Target, a polymerase beta nucleotidyltransferase domain-containing protein: MTSTIPTQAPQRFGLPEAAIGAIQLVMAAHPEVERAILYGSRAIGRQRPASDIDLTLIGAAITPGTMARIEAELDDLLLPWMIDLSRLADLSHPPLREHIERVGVVLYGREPSPAGTP

Starting antibody Fv (numbered sequentially along each chain, with H: for heavy, L: for light and no prefix for target residues): VH: QVQLVQSGGEVKKPGASVKVSCKASGYTSDDALYSWVRQAPGQGLEWMGWIDTYLDETNYEQKFQGRVTMTTDTSTGTAYMELRSLTSDDTAVYYCARVDRKSGSSGNYDGMDVWGQGTTVTVSS VL: DIQLTQSPDSLAVSLGERATINCKSSQSVYGPVLITNSLAWYQQKPGQPPKLLIYWASNRASGVPDRFSGSGSGTDFTLTISSLQAEDVAVYYCQQLLKSPYTFGGGTKVDIK

The predicted pose of the binder on its target:
Amino acid sequence: MTSTIPTQAPQRFGLPEAAIGAIQLVMAAHPEVERAILYGSRAIGRQRPASDIDLTLIGAAITPGTMARIEAELDDLLLPWMIDLSRLADLSHPPLREHIERVGVVLYGREPSPAGTP
Amino acid sequence: QVQLVQSGGEVKKPGASVKVSCKASGYTSDDALYSWVRQAPGQGLEWMGWIDTYLDETNYEQKFQGRVTMTTDTSTGTAYMELRSLTSDDTAVYYCARVDRKSGSSGNYDGMDVWGQGTTVTVSS
Amino acid sequence: DIQLTQSPDSLAVSLGERATINCKSSQSVYGPVLITNSLAWYQQKPGQPPKLLIYWASNRASGVPDRFSGSGSGTDFTLTISSLQAEDVAVYYCQQLLKSPYTFGGGTKVDIK
């Protein structure tokens, strides 16, 4: 089936809402993922149409197995963009972390299950 | 086991330049951040700047802007820091520190965990 | 720039007793996007380079003894040595890594009483 990306629909980060929603659904299927942070050119509005989707995942319970499953599920979406996926715990590079902190956008956030929620 | 070995100590006259080398070994990734930190006699640590081979960027602390150049040679795994127009206030031990961009080990730190032995630069007339 | 103020400047503690070192930042070093406090602690012995003890305010670096712990968030941070040993005589520095320049605190000298 050929994907019809609406040319007149609102886009965030140069991505159709359908693409963003599909990525969010993949993240939601993995309870270990607490946040997915978009960074890089798309977060700062300097993307080209073919620019990668740079994502990093936050979650203390994310394992290498979790990452492999998420990568496979993202690949199965057949999106026209490469997704550069990392786990925050694997990013030991202070300038990159500073960049993400400055410009990163929470693309997916799981509401914690807090004891204090009314 | 990443190790950093710095070039030997130097004595310089005011107005001269110094270039300190920092050779890395035992690393598994060519993508790295090198930070340079100095320590004047009896004083604390002073951050000077970083060079990042992944982002292909440098960032210098403002007081060194225009006087410092940080470079790398990835074929030899060596970082360099050159400080120009030396004064007696530049007398210090100069340290390099390295963080690999992609760490597959339990050592995924937001901190500088590998340091060179230091290079003493003495500026005297 | 984010300034870090350590206290005390020096500290003398009996062997086996608790040592407490404080670091206060002029601005929060908490990153709300990555939900981390980008603060590190270092130990420096005479004639040696600094050694990383703690990262992200409270995470112990590999090979660092359990008696070292970090705590705090935002602007106020503490390094605790729960039972001081002879080999812990050193100067301790905090560093923020939230925003360049990655500034250091002024240091705290720890001695045996």

All structures and binding outcomes here were predicted by computation, and none was measured.

## Step 1: Tyrosines in CDR-H3

The H:S103Y, H:N108Y variant was predicted to underperform its parent, the starting design, in binding. H:Ser103 had only grazed Asp90, while H:Asn108 had hydrogen-bonded to it and rested against Ala89. Two large rings may have fitted poorly where small polar groups had sat, but the variant could not be placed reliably on the target and was dropped.

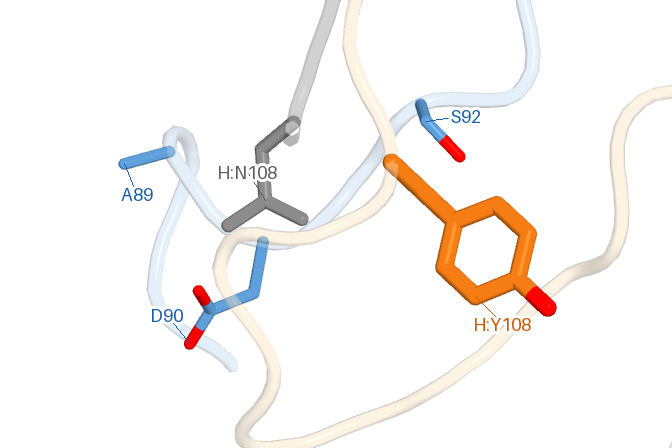
H:N108Y with Ala89, Asp90 and Ser92, showing the old side chain in gray, the new one in orange and target residues in blue. The close-ups each come from a single predicted structure, whose polar contacts are dashed; some don't hold up in repeat predictions, and the text doesn't count them.

## Step 2: Two leucines and an aspartate

Predicted affinity following H:L33N, H:D110S and L:L34F decreased relative to the parent, which was kept. H:Leu33 (CDR-H1) had lain against Pro94 and Pro95, H:Asp110 (CDR-H3) had formed a salt bridge with Arg97, and L:Leu34 (CDR-L1) had nestled among Leu88, Arg97 and Ile100. Without a dependable model of the variant, the loss of charge could not be separated from changes in nonpolar fit.

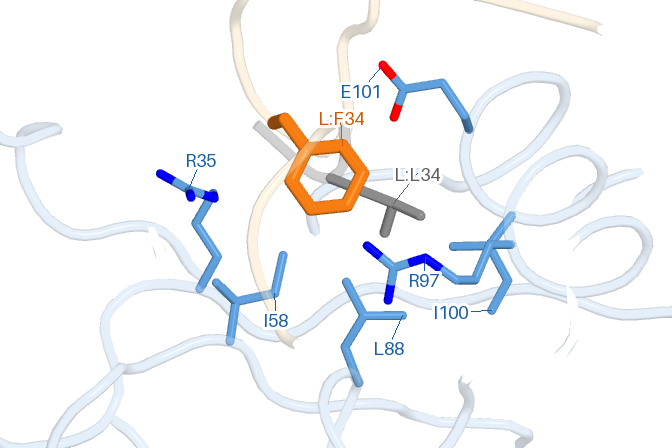
L:L34F with Leu88, Arg97, Ile100 and Glu101.

## Step 3: CDR-H2 and CDR-L1

When H:L55A, L:P32I and L:L34Y were introduced, the modelled complex was weaker, and the parent stood. H:Leu55 had covered His93 and Pro95, and the L:Pro32 backbone had hydrogen-bonded to Arg35. An aromatic ring may have been too bulky for the L:Leu34 site, but it again came with other substitutions, and the new contacts were uncertain.

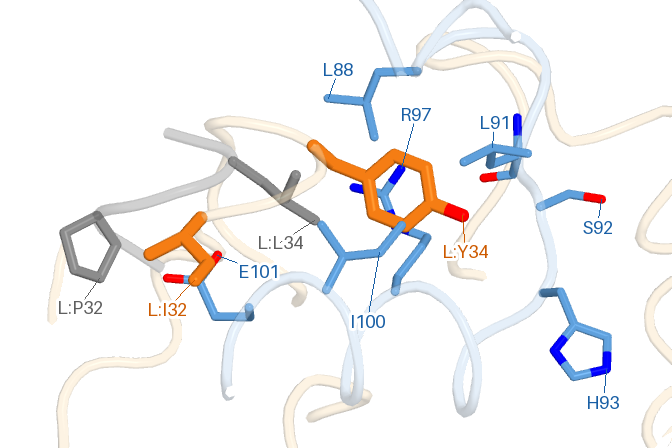
L:L34Y and L:P32I overlaid on the parent's pose, with Leu88, Arg97, Ile100 and Glu101.

## Step 4: Across three loops

H:D110T, L:I35V and L:Y102N presumably made the binder inferior to the parent in computed binding, and were discarded. They removed the charge facing Arg97, shortened the CDR-L1 side chain meeting Ile58, and replaced a CDR-L3 tyrosine that had hydrogen-bonded to Glu98 and the Pro94 backbone. No trustworthy structure emerged to show which mattered.

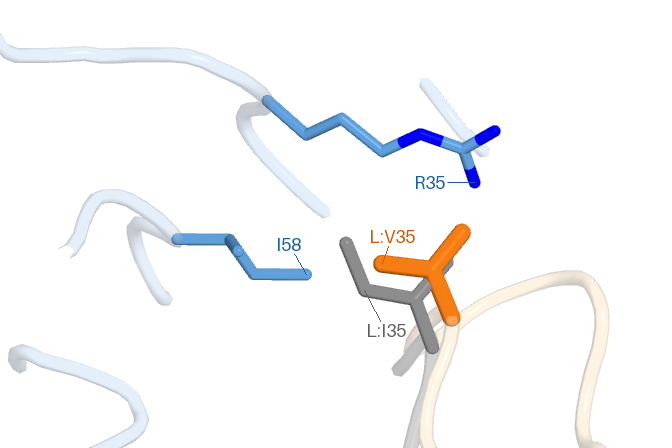
L:I35V with Arg35 and Ile58.

## Step 5: Moving a positive charge

With L:G31R and L:K99A, predicted binding got worse, so neither was kept. L:Gly31 (CDR-L1) and L:Lys99 (CDR-L3) had merely brushed Glu101 and Glu98, respectively. The loop may have needed glycine's flexibility, or lysine may have complemented the acidic surface, but the variant's placement was too uncertain to tell.

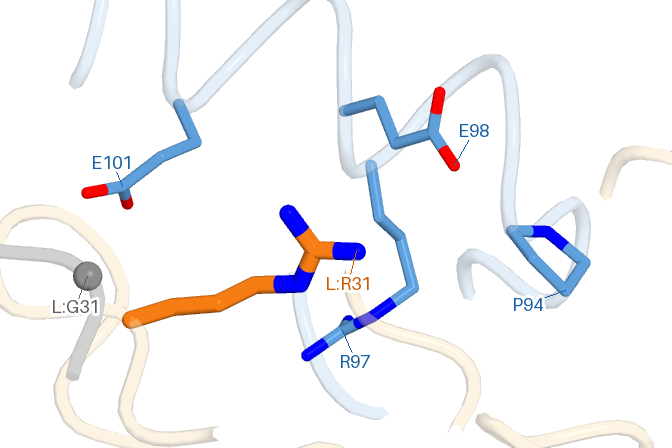
L:G31R with Pro94, Arg97, Glu98 and Glu101.

## Step 6: CDR-H1 and CDR-H3

The H:L33I, H:Y109R variant outperformed the parent in predicted binding and replaced it. H:Ile33 met His93 and Pro95, where leucine had met Pro94 and Pro95. H:Arg109 stayed at the fringe of Ser92, as tyrosine had, and also approached Asp90, possibly adding electrostatic attraction. Neither substitution was tested alone.

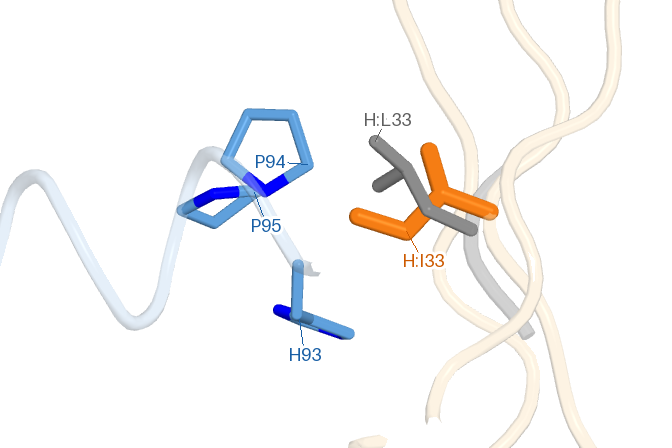
H:L33I with His93, Pro94 and Pro95.

## Step 7: The first CDR of each chain

Following H:I33A and L:P32D, predicted affinity increased greatly over the parent, and both were carried forward. H:Ala33 still reached His93 and Pro95. In neighbouring CDR-H2, H:Asp52 and H:Leu55 gained contact with Pro95, and H:Tyr54 with Leu96, suggesting that the smaller residue let this loop settle closer. The L:Asp32 backbone kept the hydrogen bond to Arg35 and added one to Glu101, so either substitution could have contributed.

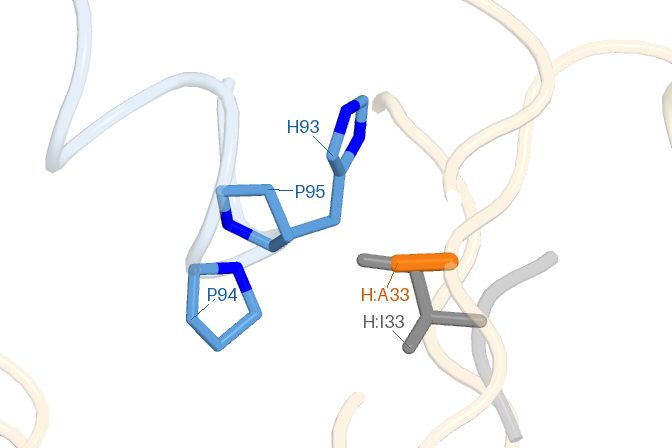
H:I33A with His93, Pro94 and Pro95.

## Step 8: The base of CDR-H3

When H:V99A was introduced, the modelled complex was tighter, and the variant became the parent. Valine had pressed against Ser92, His93 and Pro94, which alanine only skimmed. Meanwhile H:Leu55 reached the target's His99, and L:Ile35 reached Arg35. Removing a branched side chain probably let the surrounding interface seat better.

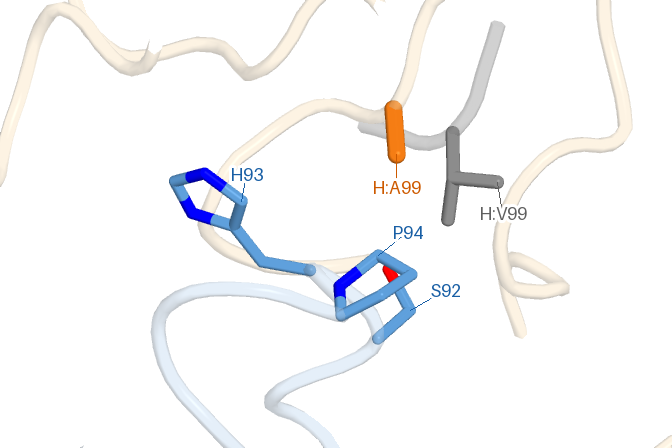
H:V99A with Ser92, His93 and Pro94.

## Step 9: Glutamine in CDR-L1

L:I35Q presumably left the binder inferior to the parent in computed binding, and isoleucine stayed. It had leaned on Arg35 and Ile58, whereas glutamine made only faint contact with them and Glu101. A flexible amide was likely a poor replacement for hydrocarbon beside Ile58.

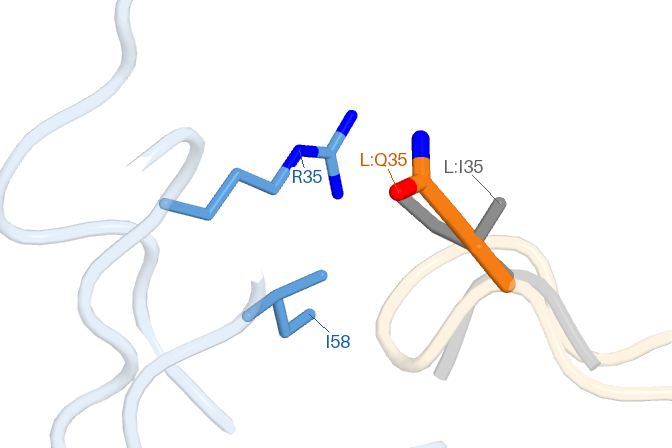
L:I35Q with Arg35 and Ile58.

## Step 10: A polar pair in CDR-L1

With L:V33N and L:L34D, predicted binding got far worse, and the parent was retained. L:Asn33 preserved valine's contacts with Ile37, Ile100 and Glu101 and added a hydrogen bond to the Ile100 backbone. L:Asp34 gained a salt bridge with Arg97 but lost leucine's contacts with Leu88 and Ile100. The new polar bonds probably could not repay the lost hydrophobic burial and the cost of stripping water from these groups, although neither substitution was isolated.

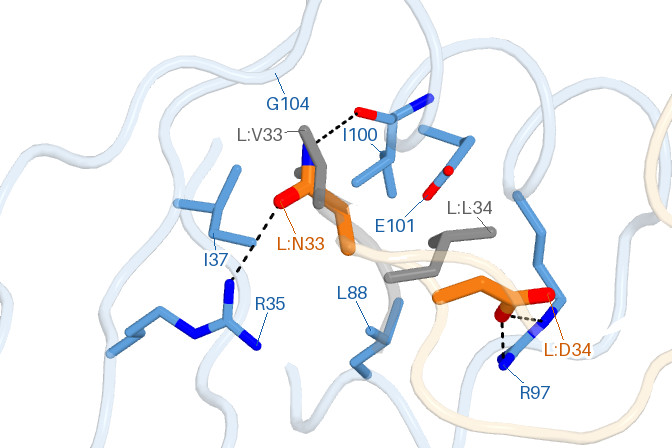
L:V33N and L:L34D with Ile37, Leu88, Arg97, Ile100 and Glu101.

## Step 11: Threonine and tyrosine

The H:A32T, L:V33Y variant was predicted to underperform the parent and was set aside. In CDR-H1, threonine grazed His93 just as alanine had. L:Tyr33 exchanged valine's contact with Ile100 for Gly104 and Val105, hydrogen-bonding to the Gly104 backbone. L:Ile35 lost Arg35, and L:Asp32 came near the like-charged Glu101, hinting at an unfavorable shift of the loop.

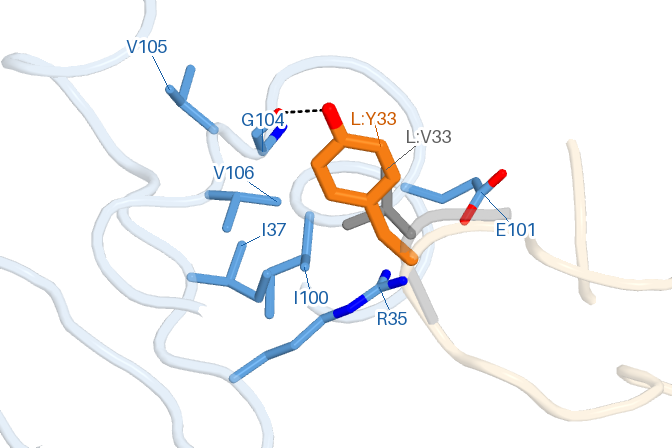
L:V33Y with Ile37, Ile100, Glu101, Gly104 and Val105.

## Step 12: Lysine in CDR-L1

Predicted affinity following L:V33K stayed at about the parent's level, and valine was kept. Lysine gave up Ile37 and Ile100 but hydrogen-bonded to the backbones of Glu101 and Gly104, perhaps an even trade. L:Asp32 again approached Glu101, so that repulsion alone seemed unlikely to explain step 11.

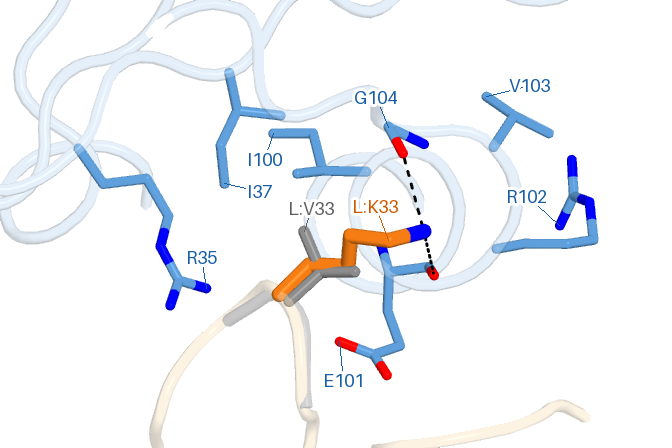
L:V33K with Ile37, Ile100, Glu101 and Gly104.

## Step 13: Two light-chain charges

When L:D32A and L:K99N were introduced, the computed complex was weaker, leaving the parent in place. L:Ala32 kept the backbone hydrogen bonds to Arg35 and Glu101, and L:Asn99, like lysine, scarcely reached Glu98. L:Val33 slipped off Ile100, but the contacts otherwise offered no explanation.

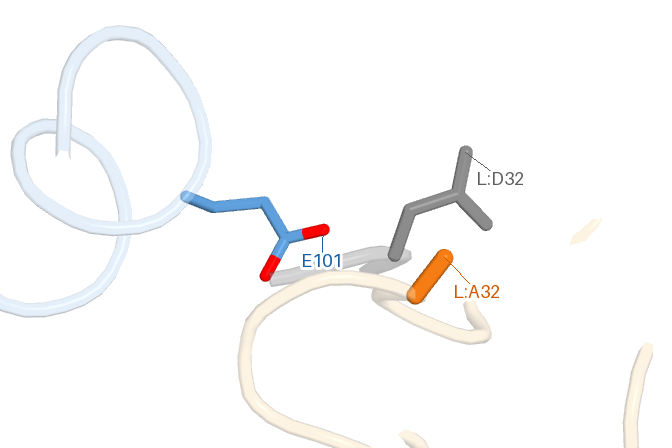
L:D32A with Glu101.

## Step 14: Three positions in CDR-L1

L:D32P, L:V33L and L:S38E presumably made the binder superior in computed binding, and this variant became the parent. Where serine had made no steady contact, L:Glu38 formed a salt bridge with Arg97. L:Pro32 rested against Glu101 without aspartate's backbone hydrogen bonds, and L:Leu33 traded Ile37 and Ile100 for Gly104 while holding Glu101. The salt bridge was a plausible source of the gain, but was never tested alone.

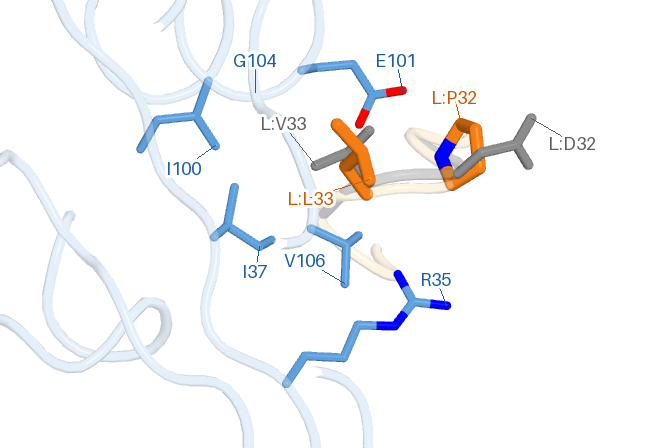
L:V33L and L:D32P with Arg35, Ile37, Ile100, Glu101 and Gly104.

## Step 15: Glycine and two aromatics

With L:L34G, L:L98F and L:S100W, predicted binding got much worse than the parent's, and none was adopted. Glycine removed the side chain lodged among Leu88, Arg97, Ile100 and Glu101. In CDR-L3, tryptophan replaced a serine hydrogen-bonded to Glu98, while L:Leu98 had been peripheral. Lost burial and crowding were both plausible, but no reliable binding arrangement was found.

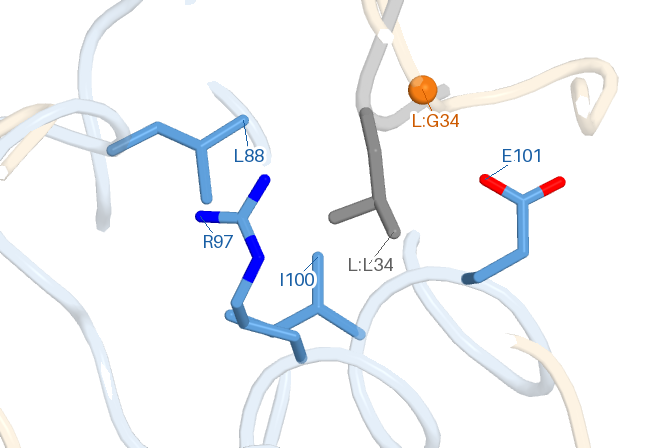
L:L34G overlaid on the parent's pose, with Leu88, Arg97, Ile100 and Glu101.

## Step 16: Proline in CDR-L3

The L:L97P variant's predicted binding roughly paralleled the parent's, and leucine remained. Both residues sat against Pro94, suggesting that either nonpolar surface sufficed, although L:Tyr102 lost contact with Pro95.

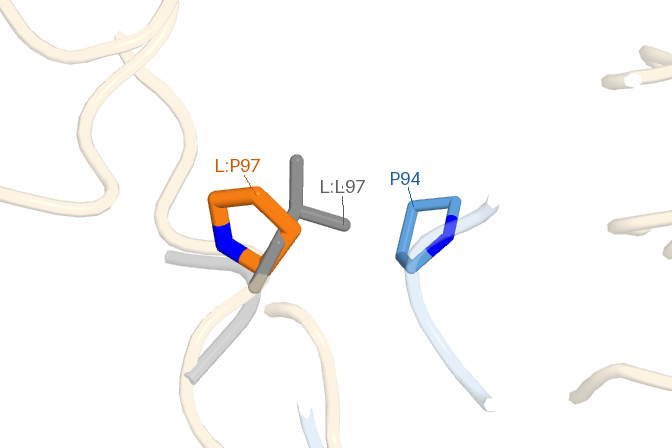
L:L97P with Pro94.

## The resulting design

The best design came from step 14 and was predicted to bind far better than the start. It carried H:L33A, H:V99A, H:Y109R, L:V33L and L:S38E, with L:Pro32 restored.

Its sequence: VH: QVQLVQSGGEVKKPGASVKVSCKASGYTSDDAAYSWVRQAPGQGLEWMGWIDTYLDETNYEQKFQGRVTMTTDTSTGTAYMELRSLTSDDTAVYYCARADRKSGSSGNRDGMDVWGQGTTVTVSS VL: DIQLTQSPDSLAVSLGERATINCKSSQSVYGPLLITNELAWYQQKPGQPPKLLIYWASNRASGVPDRFSGSGSGTDFTLTISSLQAEDVAVYYCQQLLKSPYTFGGGTKVDIK

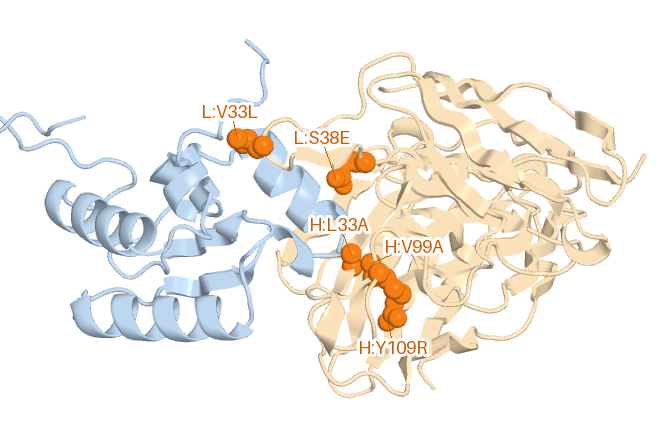
The whole final complex, with the target in pale blue, the binder in pale orange and side chains differing from the start as orange spheres.

## What the predictions favored

Facing Ser92 through Pro95, the predictions favored small side chains: alanine at H:99, tested alone, and probably at H:33. Around them, H:Trp50, H:Tyr54 and H:Leu55 covered Pro95 and Leu96, H:Asp52 hydrogen-bonded to His93, and H:Arg101 paired with Asp84. The CDR-H3 backbone bonded to Asp90, Ser92 and His93.

On the light chain, they favored aliphatic residues against the nonpolar surface, with leucine at L:34 for Leu88 and Ile100, and isoleucine at L:35 for Ile58. The best model met Arg97 with acidic L:Glu38, Glu98 with the hydroxyls of L:Ser100 and L:Tyr102, and Glu101 with the CDR-L1 backbone. L:33 and L:97 tolerated some variety.

They argued against polar glutamine at L:35 and, less directly because the substitutions came in groups, against aromatics, aspartate or glycine at L:34 and the removal of Glu98's partners. Added polar bonds did not improve predicted binding where hydrophobic contact with Leu88 and Ile100 was given up together.